Scientist: The site on heptaprenyl diphosphate synthase component II from Staphylococcus is largely helical, with greasy side chains lying among charged ones. How does a small protein cover such a surface and repay the cost of displacing its water? The starting design is a 65-residue minibinder.

Target: MSKLNMNNEIKKVEKRIEQAIISKDPTLEAAAKHLFTSGGKRVRPAFAILSGQFGETESEDVYRVAVALELIHMATLVHDDVIDKSDRRRGRLTISKKWDQSTAILTGNFLLALGLEYISYIEDNRVHKVISHSIVDVCKGELFQFQDQFNSNSNYY

Starting design: MSKEEIAEEILKVATMMSDSGDDEEEEELEEFFEELIEMAENGKEDEEEIAEKLKEFLRKIKESR

Co-folded model of the target and the binder:
Amino acid sequence: MSKLNMNNEIKKVEKRIEQAIISKDPTLEAAAKHLFTSGGKRVRPAFAILSGQFGETESEDVYRVAVALELIHMATLVHDDVIDKSDRRRGRLTISKKWDQSTAILTGNFLLALGLEYISYIEDNRVHKVISHSIVDVCKGELFQFQDQFNSNSNYY
Amino acid sequence: MSKEEIAEEILKVATMMSDSGDDEEEEELEEFFEELIEMAENGKEDEEEIAEKLKEFLRKIKESR
Repeated sequence: MSKLNMNNEIKKVEKRIEQAIISKDPTLEAAAKHLFTSGGKRVRPAFAILSGQFGETESEDVYRVAVALELIHMATLVHDDVIDKSDRRRGRLTISKKWDQSTAILTGNFLLALGLEYISYIEDNRVHKVISHSIVDVCKGELFQFQDQFNSNSNYY
Repeated sequence: MSKEEIAEEILKVATMMSDSGDDEEEEELEEFFEELIEMAENGKEDEEEIAEKLKEFLRKIKESR
């Protein structure tokens, strides 16, 4: 009875993401849903759920972290595709290709903001420090990719 | 490692991989995750064994960066 069922836990996280996206602006909702429904193995939510098995964190905070990590990951994917000028991801047109570059940038910003909103309910300062550092690292990575595109492609080290 | 330290290290692994778009790193994370889940599902939730695997994985990631 106390055995972890990761598939069920991931489905709970996916349902929370789906609800958060549906309740937002129709254009951003459609773009976010396009990426969300393209699939993904949800490995980052799975690690968050697994860490909850060892910690004293409230169950709801575990789901908040899991949702936030996946939203941040999705934001990274959207922005990477813009920077790399990718036409496809997971067998579908990218948001840039299906809509436009501005929509893609704003969708990534939207997903990141949703992740921050989910984290805002957590009182554990250690979680905030870890997540905040991750967001900073994502932003640094995006800036490096952007600068690299002006130096004739992905030639960086 | 205490339970709190294990939880923190697992979370660090998840967040360290958040800034990666590299398919190879994603695949390594997935393989490591599947191994941990198999241990939990087979009743091998030995904290010491999990801590050892976490240390090895973190060392591997640090060396690849």

Colleague: The structures and binding effects here are all inferred by computation, not observed. Each design is compared with the best design so far, beginning with that one.

Scientist: Is predicted binding lower or higher after K12R, in the binder's first helix?

Colleague: Neither; it is essentially the same, so K12 stays. The lysine has no steady contact with the target, and arginine only grazes target V130.

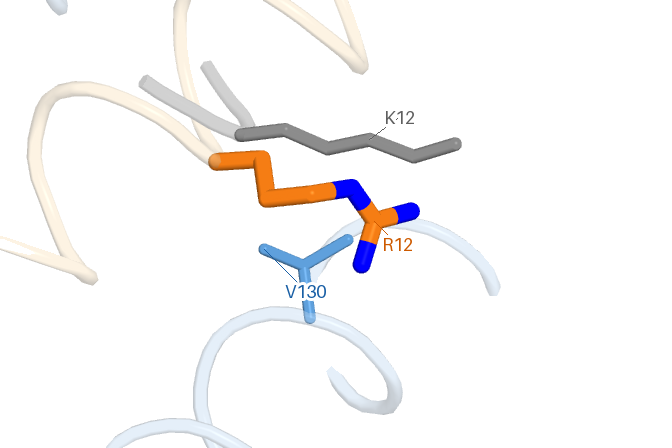
K12R beside target V130, with the old side chain in gray, the new one in orange and target residues in blue. Dashes in these pictures mark polar contacts in a single prediction; some don't hold up in repeat predictions, and the text doesn't count them.

Scientist: Is the design with T15V and M16I in helix 1 and F33I in helix 2 a stronger or weaker binder?

Colleague: Stronger, by prediction, and all three carry forward. T15 lies against target V130 and S134, with a backbone hydrogen bond to S134, whereas valine meets I131, S134 and I135. I16 reaches target V138, where methionine has no lasting contact. Position 33 keeps target A46 and F47 and trades M6 for V43. Better nonpolar packing is a plausible reason, but no single mutation can take the credit.

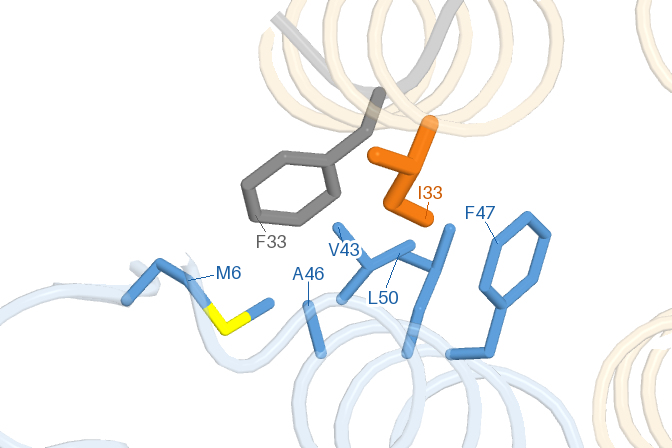
F33I among target M6, V43, A46, F47 and L50.

Scientist: With K3R in helix 1 and G21P in the following loop, does the design bind less well?

Colleague: No, it is predicted to bind far better, and both are kept. R3 retains lysine's contact with target F54 and adds a hydrogen bond to the backbone of target Q53. Binder V15 also gains target L69. Neither residue at 21 holds a contact here. Proline may stiffen the loop, though the two mutations' effects cannot be separated.

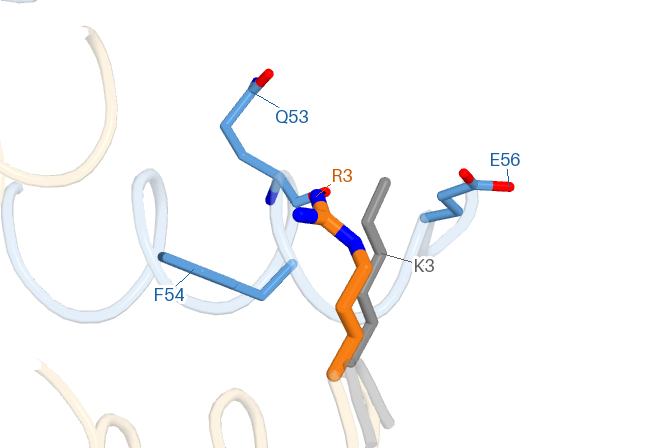
K3R near target Q53, F54 and E56.

Scientist: Are R3E and L11Y in helix 1, with S20A in the loop, a gain or a loss for binding?

Colleague: A large predicted loss, so none is kept. E3 lacks the hydrogen bond to target Q53. L11 rests on target V130 and I131, while tyrosine sits against A48, S51 and V65. Position 20, previously free, now touches target D80. Any of these could contribute.

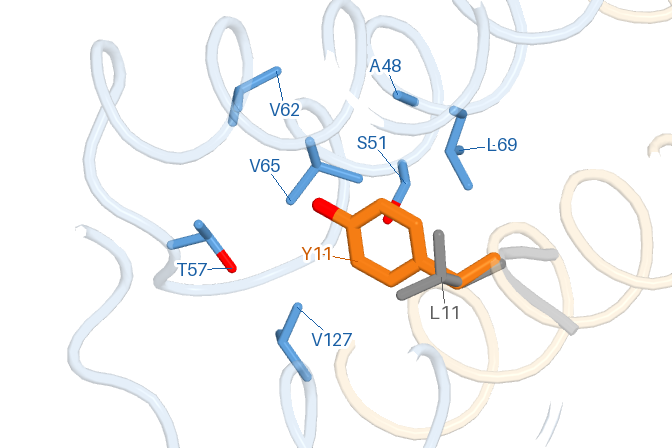
L11Y with target residues including A48, S51 and V65.

Scientist: Is binding lower or higher after R65M, at the binder's C-terminal end?

Colleague: Lower in the prediction, so R65 stays. Neither residue has a steady target contact in this comparison, so the contacts do not explain it.

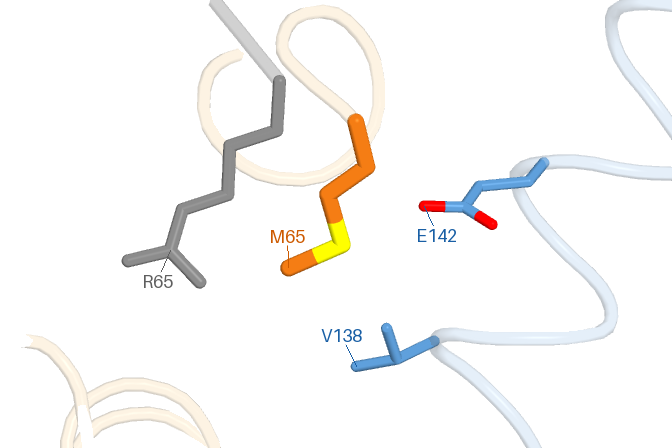
R65M with target V138 and E142.

Scientist: Is the L11F design stronger or weaker than the best design so far?

Colleague: Much weaker, as modelled, and leucine stays. Phenylalanine keeps target V130 and I131 and adds V65 and V127, while the contacts of binder E8 and V15 rearrange. I infer that the ring is too bulky to let helix 1 sit as before. Touching more residues need not mean fitting better.

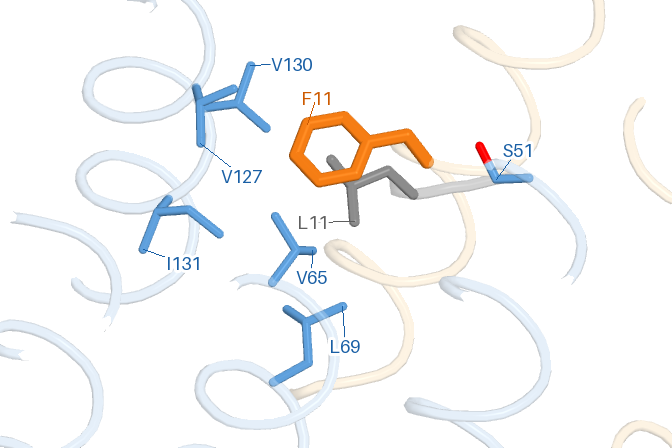
L11F with target residues including V65, V127, V130 and I131.

Scientist: Does the design with E47D, in helix 3, bind less well?

Colleague: No, it is expected to bind better, and D47 carries forward. Glutamate leans on target F54, the shorter aspartate hardly reaches it, and binder R3 loses its hydrogen bond to target Q53. Those changes do not account for the gain.

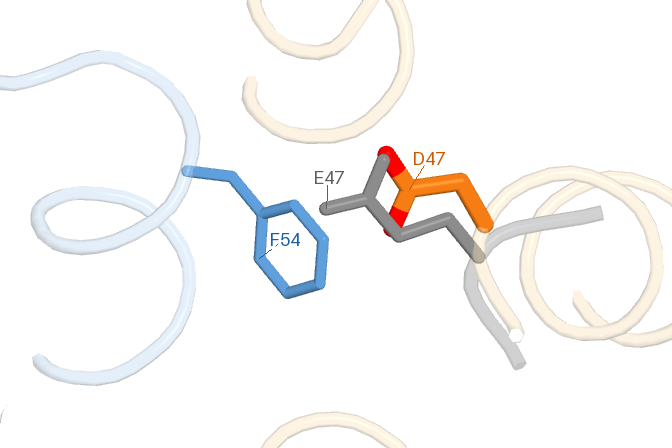
E47D beside target F54.

Scientist: In your view, are E4D and I10V in helix 1, with E26W in helix 2, a gain or a loss?

Colleague: A large computed loss, and all are dropped. In the best design so far, E4 and E26 form salt bridges with target R126 and R44, and I10 nestles among target F47, L50, S51 and F54. The mutant cannot be placed reliably on the target, so its contacts are unknown.

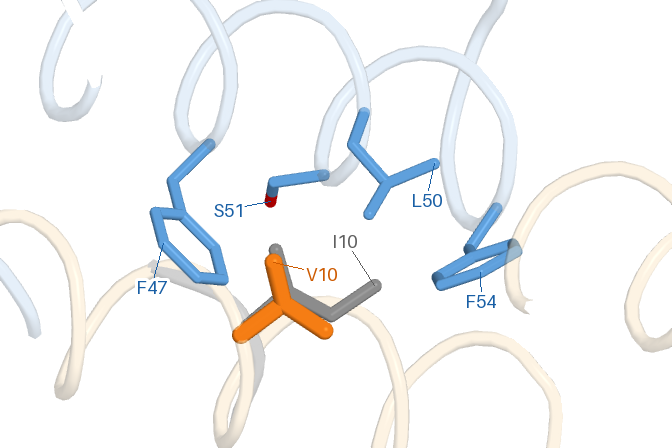
I10V with target F47, L50, S51 and F54.

Scientist: Is binding lower or higher after I10A alone?

Colleague: Far lower, by prediction, so I10 stays. Again no trustworthy bound arrangement emerges. Alanine's methyl group probably cannot fill the space that isoleucine occupies between target F47 and F54, which suggests that I10 is an anchor.

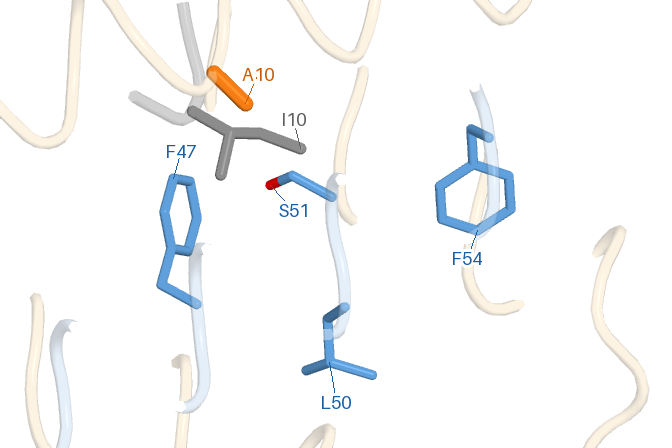
I10A with target F47, L50, S51 and F54.

Scientist: Does combining I10A with M17L and S18A, all in helix 1, give a stronger or weaker binder?

Colleague: A much weaker one in the prediction, and none is kept. The backbone of M17 hydrogen-bonds to target R44, and that of S18 to target H73 and T76. The mutant's placement is too uncertain to compare. I10A is damaging by itself, so this says little about the other two.

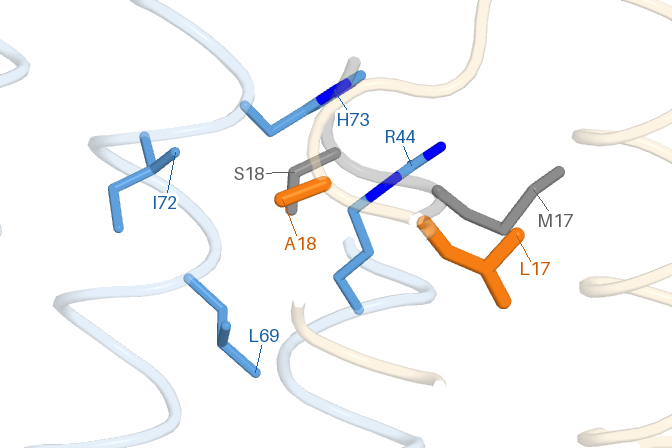
S18A and M17L with target R44, L69, I72 and H73.

Scientist: Does the design with I37V, in helix 2, bind less well than the best design so far?

Colleague: Yes, far less well, as computed, so I37 stays. Isoleucine spans target M6 and L50, but valine reaches only M6. Removing a single carbon seems to leave a costly gap in the hydrophobic packing.

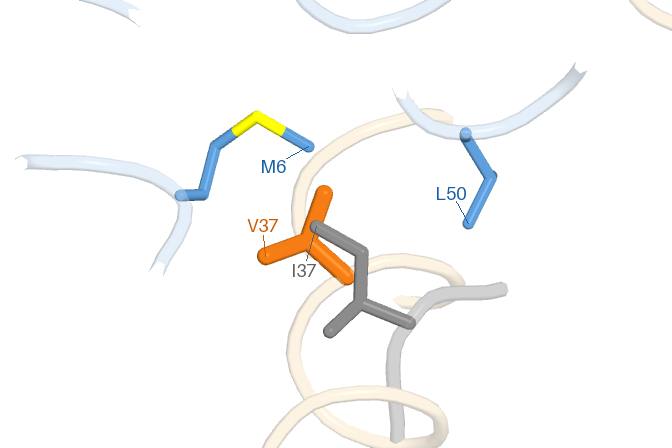
I37V beside target M6 and L50.

Scientist: Would you call D19F, at the end of helix 1, a gain or a loss?

Colleague: A predicted gain, and it carries forward. Aspartate touches target V138 but sits close to the like charges of D80 and E142. Phenylalanine lies against target I72, I135 and V138, and binder P21 now settles on target T76 and D80. Relief of repulsion and added nonpolar burial probably both help.

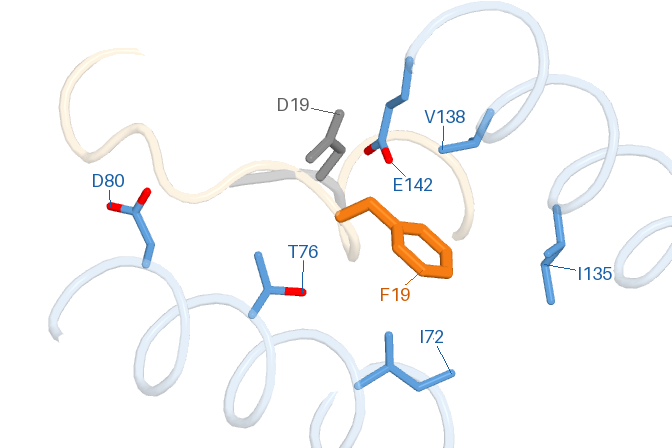
D19F among target I72, T76, D80, I135, V138 and E142.

Scientist: Is binding lower or higher after I33V, in helix 2?

Colleague: Lower, as modelled, so I33 stays. At this stage isoleucine contacts target A46, F47 and L50, and valine exchanges L50 for V43. As at binder position 37, losing reach to target L50 may matter, although contacts elsewhere shift too.

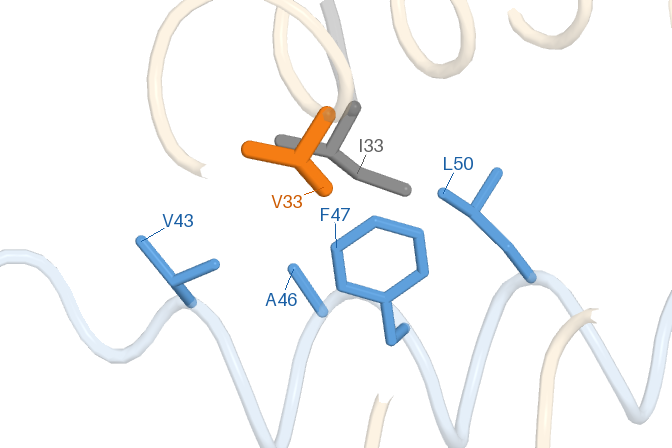
I33V among target V43, A46, F47 and L50.

Scientist: Is the F19L design a stronger or weaker binder?

Colleague: Weaker, by prediction, and F19 stays. Leucine meets the same target residues, I72, I135 and V138, but binder L11 loses target I131 and binder D23 loses its salt bridge to target R89. The larger ring may fill this patch better, so removing the charge at 19 is probably only part of its benefit.

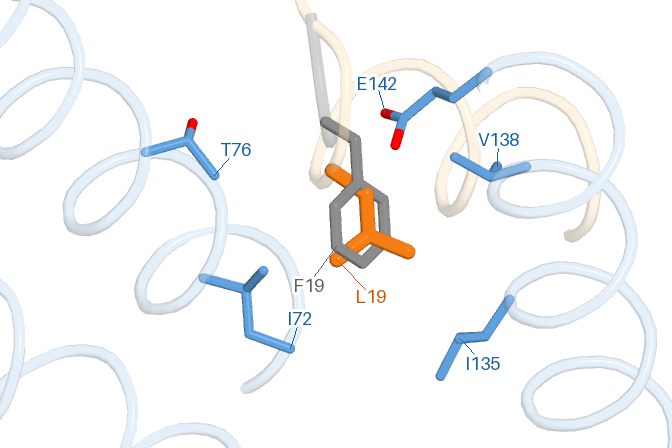
F19L with target residues including I72, I135 and V138.

Scientist: Does the design with E4M, early in helix 1, bind less well?

Colleague: No, it is predicted to bind about as well, and E4 stays. Methionine gives up the salt bridge to target R126 but still lies along that residue and adds target G55. Either the new packing compensates or the charge pair contributes little.

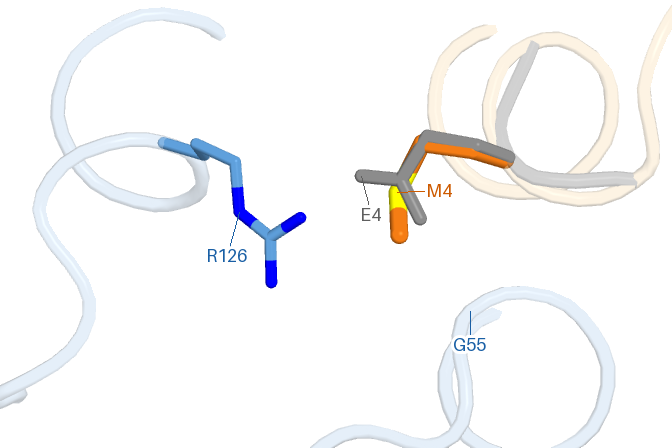
E4M beside target G55 and R126.

Scientist: Are A14G, M17L and S18A, together in helix 1, a gain or a loss?

Colleague: A loss in the prediction, so none carries forward. A14 rests on target F47, which glycine merely brushes. L17 keeps the backbone hydrogen bond to target R44 and adds packing there and on F47. A18 loses serine's hydrogen bond to the backbone of target L69, though it touches L69 and I72 and gains a backbone bond to H73. Glycine may also loosen the helix, but the cause is not isolated.

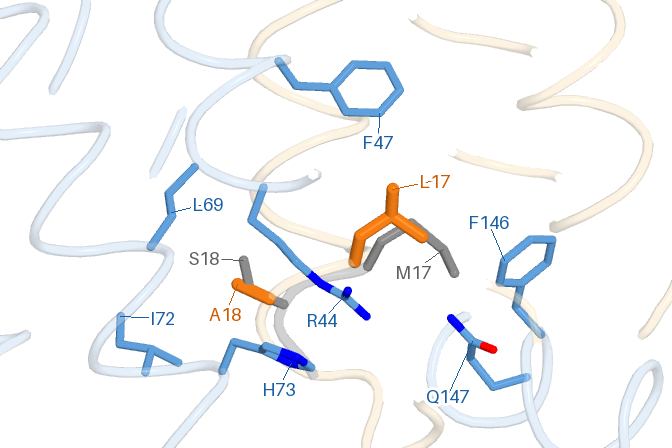
S18A and M17L with target residues including R44, F47, L69, I72 and H73.

Scientist: Is binding lower or higher after S18A with D23E, in helix 2?

Colleague: Far lower, as computed, and both are dropped. A18 touches target L69 but lacks serine's hydrogen bonds to L69 and T76. E23 keeps the salt bridge to target R89, adds one to R90 and touches L77. The lost hydrogen bonds may outweigh those additions, or the longer acid may itself be unfavorable.

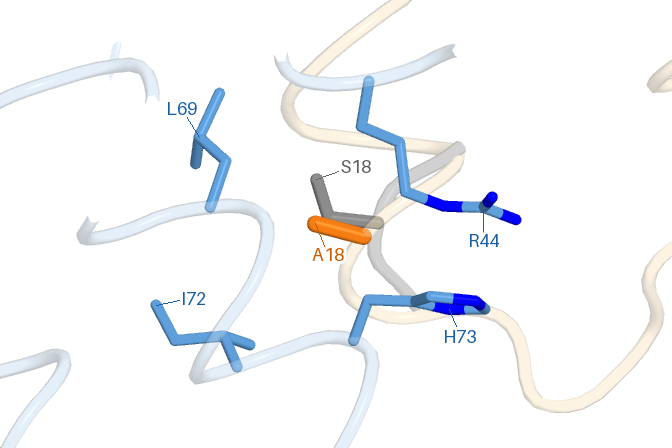
S18A with target R44, L69, I72 and H73.

Scientist: Is the design with E8R, L11Y and K12Y, all in helix 1, stronger or weaker?

Colleague: Much weaker in predicted binding, so none is kept. Position 8 stays on target V130. Y12 lies against target S134, which lysine only skims, and hydrogen-bonds to D137. Y11 again leaves target V130 and I131 for A48, S51 and V65. The binder shifts, and its S18 loses the bond to target T76. An oversized ring at 11 would fit the earlier designs, though the other mutations may contribute.

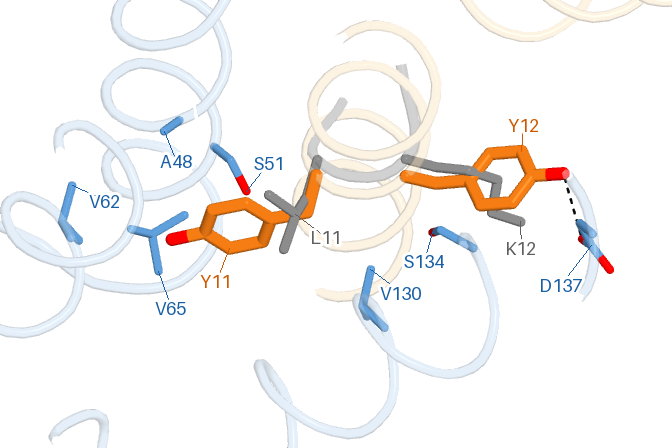
L11Y and K12Y with target residues including A48, S51, V65, S134 and D137.

Scientist: Which design is best overall?

Colleague: The one carrying K3R, T15V, M16I, D19F, G21P, F33I and E47D. It is predicted to bind far better than the start, and its interface is modelled with confidence.

Final design: MSREEIAEEILKVAVIMSFSPDDEEEEELEEFIEELIEMAENGKEDDEEIAEKLKEFLRKIKESR

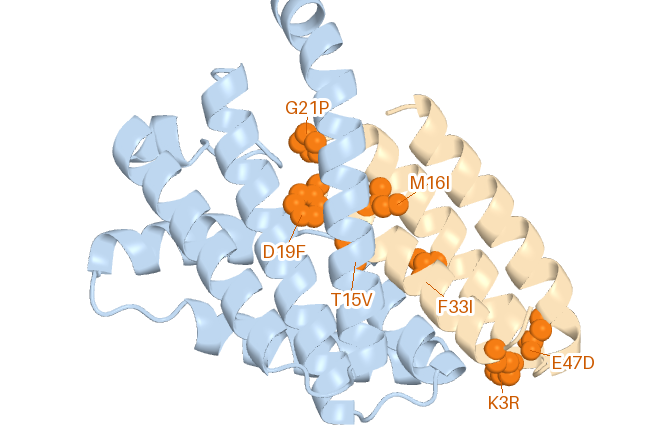
The final complex, with the target in pale blue, the binder in pale orange and side chains that differ from the start as orange spheres.

Scientist: What does this target want from a binder?

Colleague: The predictions favor closely sized hydrophobic side chains on two patches. On the target surface formed by M6, F47, L50 and F54, they favor isoleucine at binder positions 10, 33 and 37. On the surface formed by target I72 and V130 through V138, they favor leucine at binder position 11 and phenylalanine at 19. Binder V15 and I16 join that patch, though their support, like that for R3 and P21, comes only from combined mutations.

Around this core, binder D23, E26 and E30 pair with target R89, R44 and K41, but their individual worth is unknown. Binder S18 seems worth keeping for its hydrogen bonds, although it is never changed alone, and binder D47 and R65 are favored for unclear reasons. The predictions argue against shortening the three isoleucines, placing an aromatic ring at binder position 11, or leaving an acid at 19 beside target D80 and E142.